User: Which surface does this nanobody cover on its target, a BrnT family toxin from the Microgenomates group?

Target: MTVIKSLVWDDWNIDHIARHNVNPEEVEWVCSTRNVFAKGKQGTYKVIGQTQSGRYLTVIVAPRGRGWFYPVTARDSDKKEKRNVKNKIRT

Starting binder: QVQLVESGGGLVQPGGSLRLSCVDSRSDSIYIQLNWYRQAPGKERELVAALDFEGDTKYADSVKGRFTISRDNAKNTVYLQMRDLKPEDTAVYYCNLYDIARGRNGPWGQGTQVTVSS

Predicted starting complex, target first:
């Protein structure tokens, strides 16, 4: 389940996710705690989970090798994505 | 070999307008950012405008409110509409596709010259 070892941050992706009112700490939390990790388009992956405050986020990440991933974007999860996370998270 | 083709440059008077075009008929990547850069003589190449895959734009402070980047997906063409041109906008303008997912720029074209002179 913990495929992501490290996240790569630069000015671009920090600024980009800020447009969705998301900060790197929220993304780090979602990627390092219980989440749904699914294959996305064109070699990316979708990571769906909750922040520490309970906010549902969907993060698109691209692999950089050796367990490193680059967050391409992050946004609030839609209803379908929230349902998927709720259905797949074990108690 | 994929090469972007810039066009639309020319000589204009201060306060004038130009629309630059960039065509890439071979890119079908989803997670792309199209960047417009410029390079004036004796200066480093600088980012002028960017349009990402979500439609979000960024502009250099020096061009905000005067330049607009847009895309026509049907033509695989990105435009840089430049208004209220100033002599300091004189440069060779380049477009380049940045593949965000792979972390790579595509090959650079020759660019298109914009000259703003009275």
């Amino acid at each position: 389940m913990t495929v992501i070892k490290s996240l790569v941050w630069d000015d671009w992706n920090i600024d980009h996710i800020a447009r969705h009112n998301v900060n790197p700490e929220e993304v780090e939390w979602v990627c390092s705690t219980r989440n749904v990790f699914a294959k996305g388009k064109q070699g990316t992956y979708k990571v769906i989970g909750q922040t520490q405050s309970g906010r549902y986020l969907t993060v698109i990440v691209a692999p950089r090798g050796r367990g490193w991933f680059y967050p391409v974007t992050a946004r609030d999860s839609d209803k379908k994505e929230k349902r998927n996370v709720k259905n797949k998270i074990r108690t | 070999q994929v090469q972007l083709v810039e066009s639309g440059g020319g000589l204009v008077q201060p306060g004038g307008s130009l629309r630059l075009s960039c065509v890439d008929s071979r890119s079908d990547s989803i997670y792309i950012q199209l960047n417009w850069y410029r390079q004036a003589p004796g200066k480093e190449r600088e980012l002028v405008a960017a349009l990402d895959f979500e439609g979000d734009t960024k502009y250099a402070d020096s061009v905000k409110g005067r330049f607009t980047i847009s895309r026509d997906n049907a033509k695989n063409t990105v435009y840089l509409q430049m208004r209220d041109l100033k002599p300091e906008d004189t440069a060779v303008y380049y477009c380049n596709l940045y593949d965000i997912a792979r972390g790579r720029n595509g090959p650079w074209g020759q660019g298109t010259q914009v000259t703003v002179s009275s």

Reply: It covers a patch of strands, a loop and a neighboring helix. All structures and outcomes here are computed, with designs judged at the predicted interface, and none is measured. Numbering is sequential along each chain, without an antibody scheme.

In CDR1, binder Asp28 and Ile30 meet the target loop at Gln42, while binder Tyr31 lies on the strands. CDR2 spans the strands and the helix bearing target His16 and Arg19. In CDR3, binder Ile100 sits against target Trp12 and Val72.

User: What happens with the binder edits E54D+K58D+R102L?

Reply: The design ranks far worse. Binder Glu54 hydrogen-bonds to target His16, His20 and Thr73, binder Lys58 forms a salt bridge with target Asp15, and binder Arg102 grazes target Arg64. Reversing the charge at 58 may repel the target aspartate, but the variant has no reliable pose to confirm that.

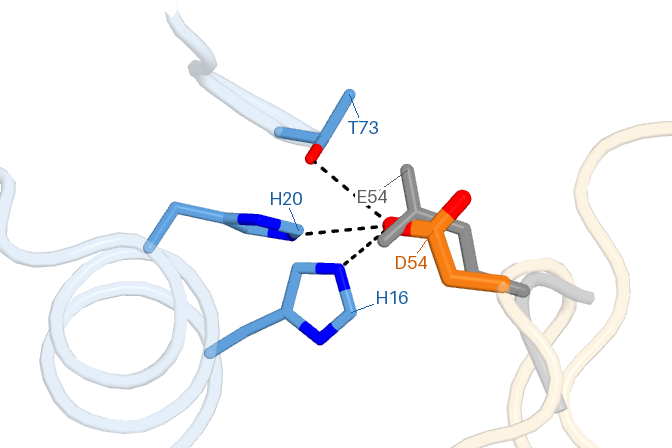
E54D beside target His16, His20 and Thr73, with the old side chain gray, the new one orange and target residues blue. Each close-up shows one of several predicted models, with close polar atoms joined by dashes; only those that persist from model to model count as bonds in the text.

User: And E54N+K58Y+G103E?

Reply: The calculation strongly disfavors it against the start. The edits shorten and neutralize binder residue 54, remove the salt-bridging lysine and add an acid near target Arg64. With the binder's placement uncertain, their effects cannot be separated.

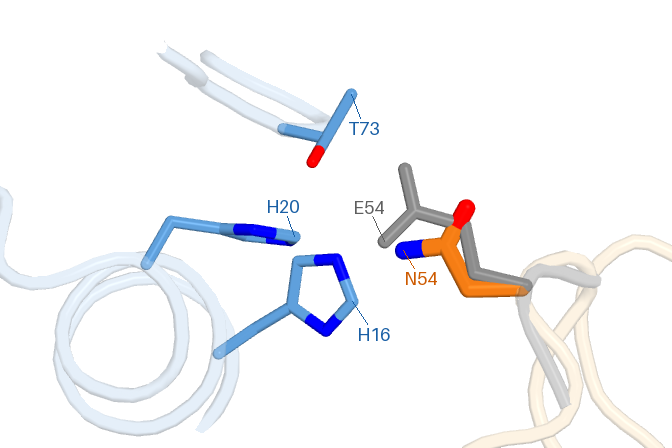
E54N overlaid on the earlier pose, near target His16, His20 and Thr73.

User: What about D28K+Y31R in CDR1?

Reply: This also ranks far worse, with no dependable pose. Binder Asp28 has a backbone hydrogen bond with target Gln42, and binder Tyr31 rests on target Thr44, Ile60 and Val72. That largely nonpolar patch probably suits a ring better than a charged arginine.

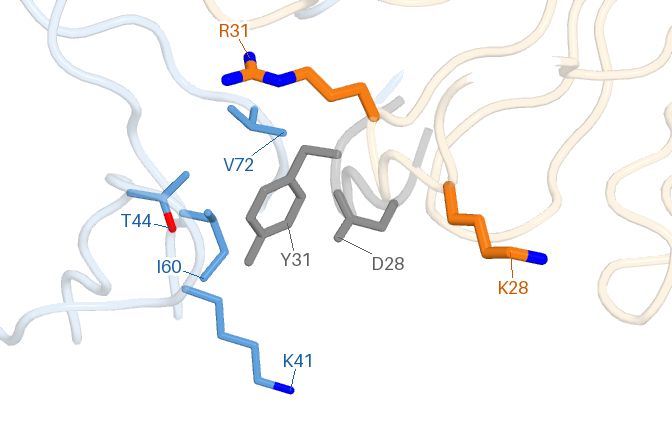
D28K+Y31R overlaid on the earlier pose, near target Lys41, Thr44, Ile60 and Val72.

User: How does D56Y+K58E+A101G fare?

Reply: It is heavily disfavored, and its position is unresolved. Tyrosine cannot reproduce binder Asp56's salt bridge to target Arg19, nor can glutamate pair with target Asp15. Glycine might also loosen CDR3 where binder Ala101 has a backbone hydrogen bond with target Arg64.

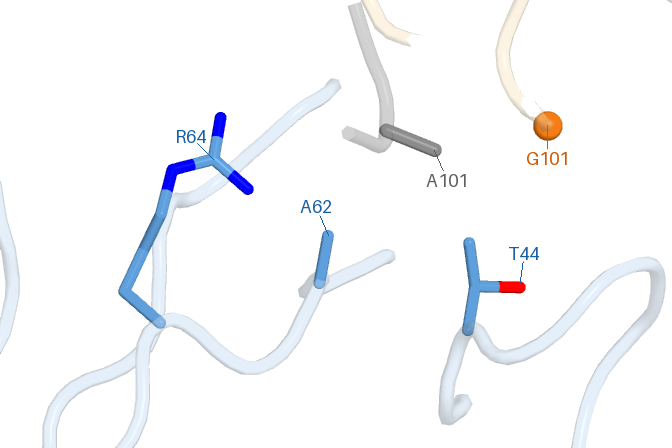
A101G overlaid on the earlier pose, near target Thr44, Ala62 and Arg64.

User: What does Y31R+K58R+G103A do?

Reply: It ranks far worse, so the start remains the best design so far. Binder position 58 keeps its charge and 103 gains only a methyl group. Losing the ring at 31 is the likelier cause, though no trustworthy pose shows it.

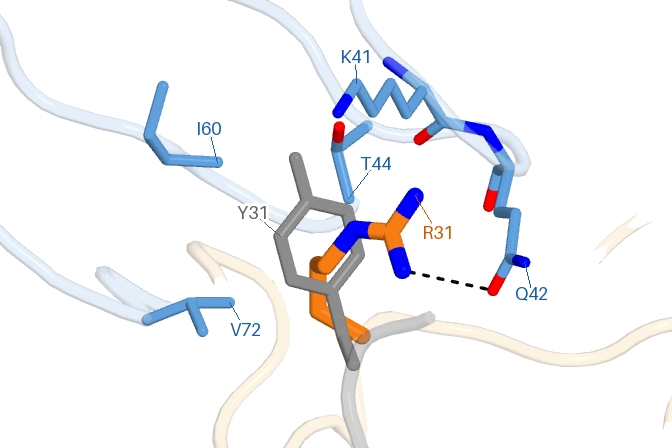
Y31R beside target Lys41, Gln42, Thr44, Ile60 and Val72.

User: How about D52E+I100E+R102V?

Reply: The calculation heavily disfavors it. Binder Asp52 hydrogen-bonds to target His16, and a longer acid may not fit there, while binder Arg102 has only a light contact with target Arg64 to lose. Glutamate at binder position 100 puts a charge where isoleucine lies against target Trp12 and Val72, probably a poor match for that nonpolar surface. The variant cannot be placed with confidence, so the cause stays uncertain.

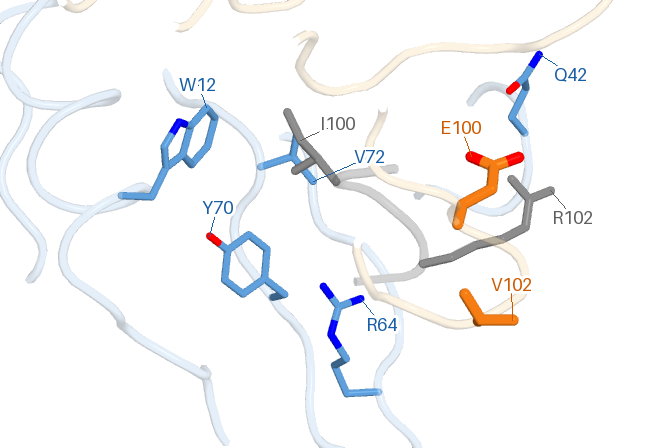
I100E+R102V overlaid on the earlier pose, near target Trp12, Gln42, Arg64, Tyr70 and Val72.

User: And K58R+I100Y?

Reply: This step ranks better, and both edits carry forward. Binder Tyr100 keeps isoleucine's contacts with target Trp12 and Val72 and the backbone bond with target Arg64. It adds packing against target Tyr70 and a hydrogen bond to target Trp12, while binder Gln33 loses its own bond to that tryptophan. Binder Arg58 makes no lasting contact, giving up both the salt bridge and the close approach to like-charged target Arg19. A ring joining two target aromatics plausibly explains the gain, although neither edit is isolated.

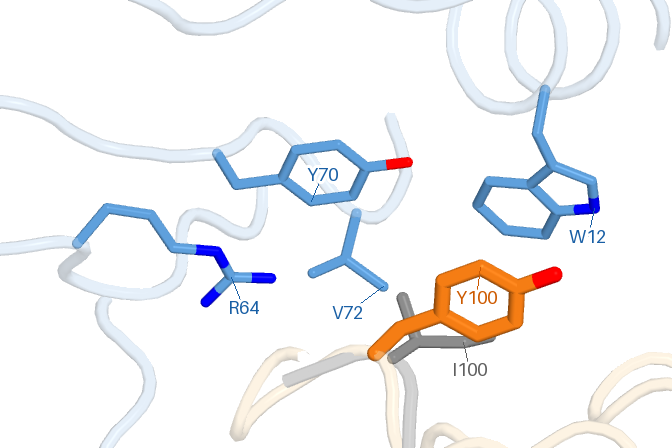
I100Y beside target Trp12, Arg64, Tyr70 and Val72.

User: What about S29R+Q33S+G106S?

Reply: The calculation favors it, making it the best design so far. Binder residue 29 only brushes target Gln42 before and after, residue 33 loses a faint contact with target Trp12, and residue 106 still has no stable partner. These contacts do not explain the gain.

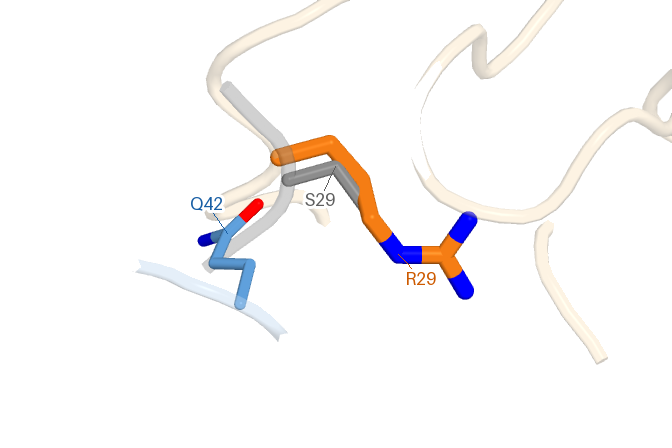
S29R beside target Gln42.

User: How does R29T+E54L+Y100L compare?

Reply: It ranks far worse and cannot be placed reliably. Leucine at binder position 54 cannot keep the side-chain hydrogen bonds to target His20 and Thr73. At 100 it lacks the ring and hydroxyl that engage target Trp12 and Tyr70, which may be the costly loss.

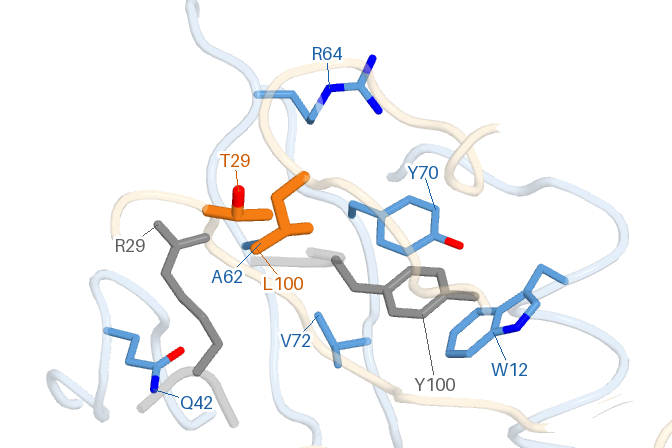
R29T+Y100L beside target Trp12, Gln42, Arg64, Tyr70 and Val72.

User: And I30F+D52V+F53V?

Reply: It is strongly disfavored, and the binder shifts. Binder residue 30 trades target Lys41 for Gly43, and binder Val52 settles against target Trp12. Binder Val53 reaches target Ile60 and Val72 but loses the phenylalanine's contacts with target Trp12 and Thr73.

Elsewhere, binder Tyr31 leaves target Thr44 and Ile60, and the backbone bonds to target Gln42 disappear. New contacts, including a salt bridge from binder Glu54 to target Lys46, apparently do not compensate.

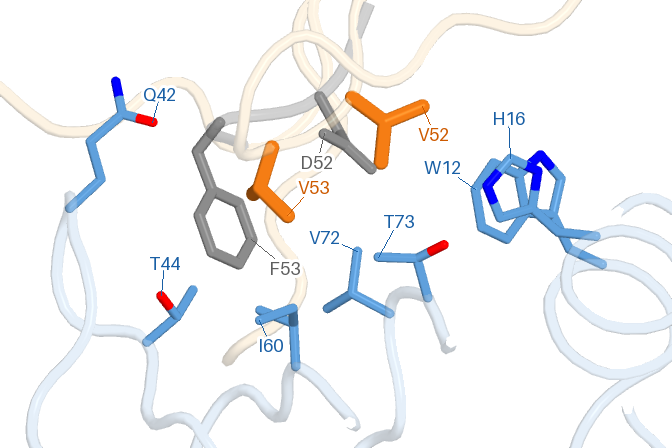
D52V+F53V near target Trp12, Ile60, Val72 and Thr73, with the old binder overlaid on the new pose.

User: What comes of R29F+E54G+Y98H?

Reply: It ranks better and becomes the best design so far. Binder Phe29 merely skims target Gln42, and neither Gly54 nor His98 of the binder holds a target contact. The glutamate's packing against target His16 and bonds to target His20 and Thr73 therefore look dispensable here, but the contacts leave the improvement unexplained.

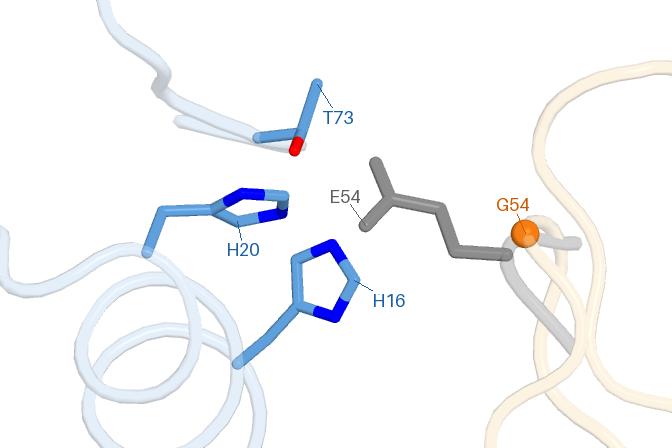
E54G beside target His16, His20 and Thr73.

User: And Y100D+R102H?

Reply: That pair ranks far worse, without a credible pose. Binder Arg102 has only glancing contact with target Gln42 and Arg64, so suspicion falls on position 100, where a short acid replaces a ring among target Trp12, Tyr70 and Val72.

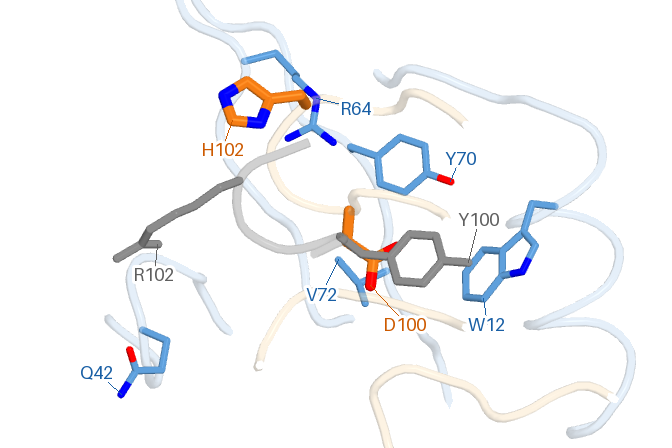
Y100D+R102H beside target Trp12, Gln42, Arg64, Tyr70 and Val72.

User: What about F29I+D56G+Y100L?

Reply: The calculation disfavors it by a wide margin and finds no clear placement. Binder position 29 is peripheral, but the other edits remove the acid facing target Arg19 and the ring beside target Trp12. Either loss could matter.

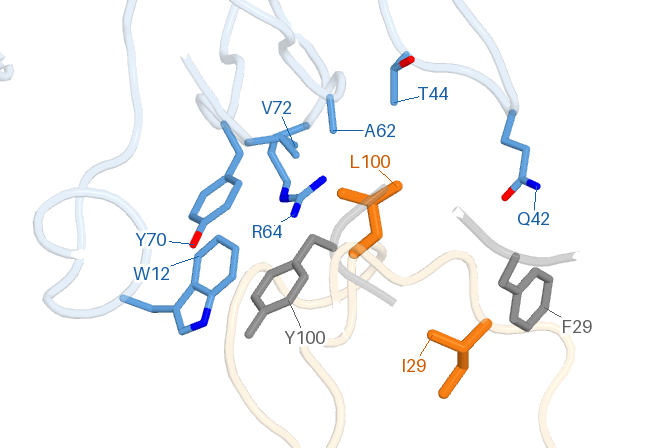
F29I+Y100L beside target Trp12, Gln42, Arg64, Tyr70 and Val72.

User: How does D56G+Y100D+A101S rank?

Reply: Far worse, again with an uncertain pose. Serine at binder position 101 could in principle keep the backbone bond with target Arg64, so losing the same acid and ring seems the likelier explanation.

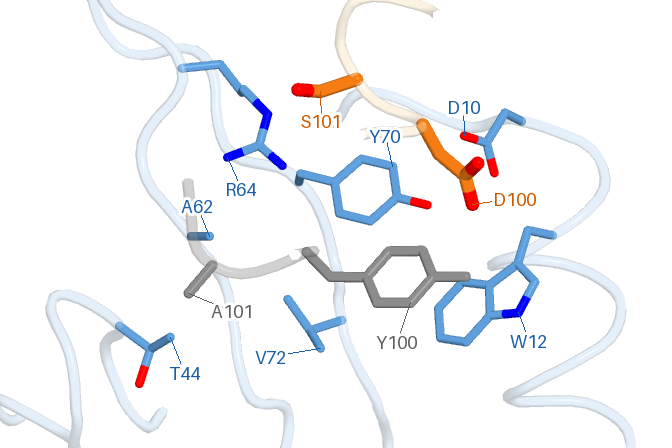
Y100D+A101S overlaid on the earlier pose, near target Trp12, Arg64, Tyr70 and Val72.

User: And Y31D+F53W+R58I?

Reply: This step is heavily disfavored. Aspartate puts a charge where binder Tyr31 covers the strands, and tryptophan may crowd binder Phe53's space among target Trp12, His16, Val72 and Thr73. Binder Arg58 has little contact to lose. Without a reliable pose, these remain inferences.

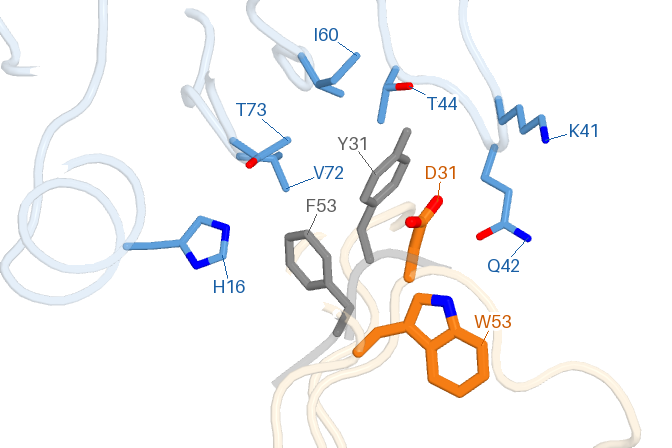
Y31D+F53W overlaid on the earlier pose, near target His16, Thr44, Ile60, Val72 and Thr73.

User: What does I30T+Y31I+D56Y give?

Reply: A design that ranks far worse and has no settled pose. Threonine offers less nonpolar surface than binder Ile30 lays against target Lys41 and Gln42. The ring at 31 and the charge paired with target Arg19 also go, so any of the edits may contribute.

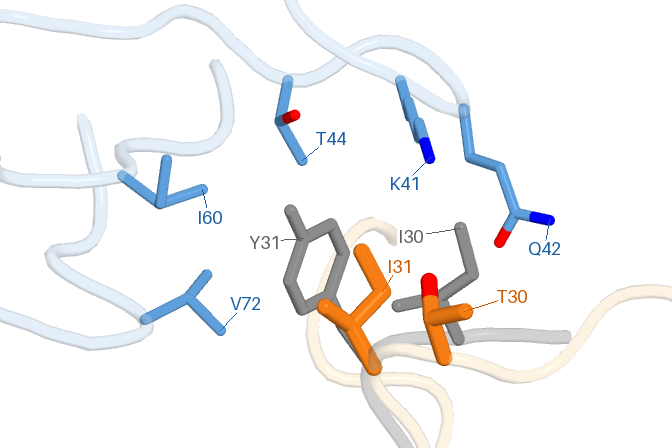
I30T+Y31I overlaid on the earlier pose, near target Lys41, Gln42, Thr44, Ile60 and Val72.

User: And F29E+Y31N+D52P?

Reply: It is strongly disfavored, with its placement in doubt. Small, polar asparagine probably covers target Ile60 and Val72 poorly, and proline may distort CDR2 where binder Asp52 leans on target Trp12.

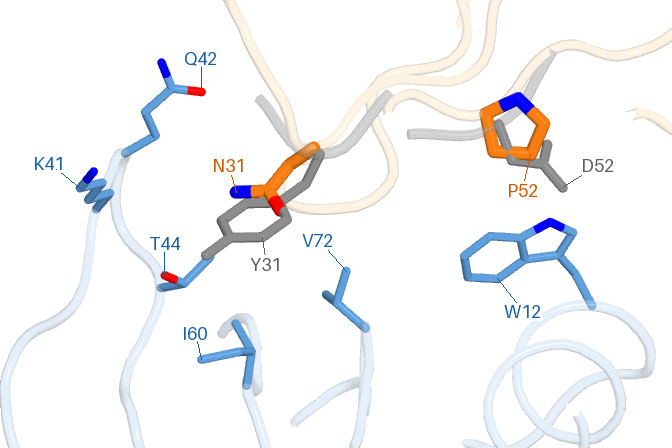
Y31N+D52P overlaid on the earlier pose, near target Trp12, Thr44, Ile60 and Val72.

User: Which design is best overall?

Reply: The one carrying S29F+Q33S+E54G+K58R+Y98H+I100Y+G106S, which ranks far better than the start and has a confidently predicted interface.

Its sequence: QVQLVESGGGLVQPGGSLRLSCVDSRSDFIYISLNWYRQAPGKERELVAALDFGGDTRYADSVKGRFTISRDNAKNTVYLQMRDLKPEDTAVYYCNLHDYARGRNSPWGQGTQVTVSS

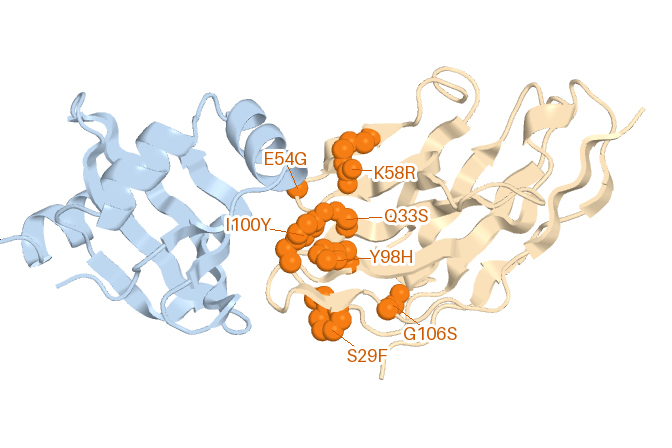
The final complex, with the target pale blue, the binder pale orange and side chains that differ from the start as orange spheres.

User: What does this target want from a binder?

Reply: The predictions favor aromatic rings over the strands and around target Trp12. Binder Tyr31 covers target Thr44, Ile60 and Val72, binder Phe53 spans helix and strand, and binder Tyr100 meets target Trp12, Tyr70 and Val72 while adding a hydrogen bond.

Around them, favored designs keep nonpolar binder Ile30 against target Lys41 and Gln42, binder Asp52 against target Trp12, and acidic binder Asp56 opposite target Arg19. Backbone bonds tie binder positions 28 and 30 to target Gln42, and 100 and 101 to target Arg64. Binder position 29 accepts quite different residues, and 54 can do without a side chain.

The predictions argue against replacing those rings with charged or smaller side chains, or removing the acid at 56. Because every step combines edits, each preference is an inference from recurring patterns.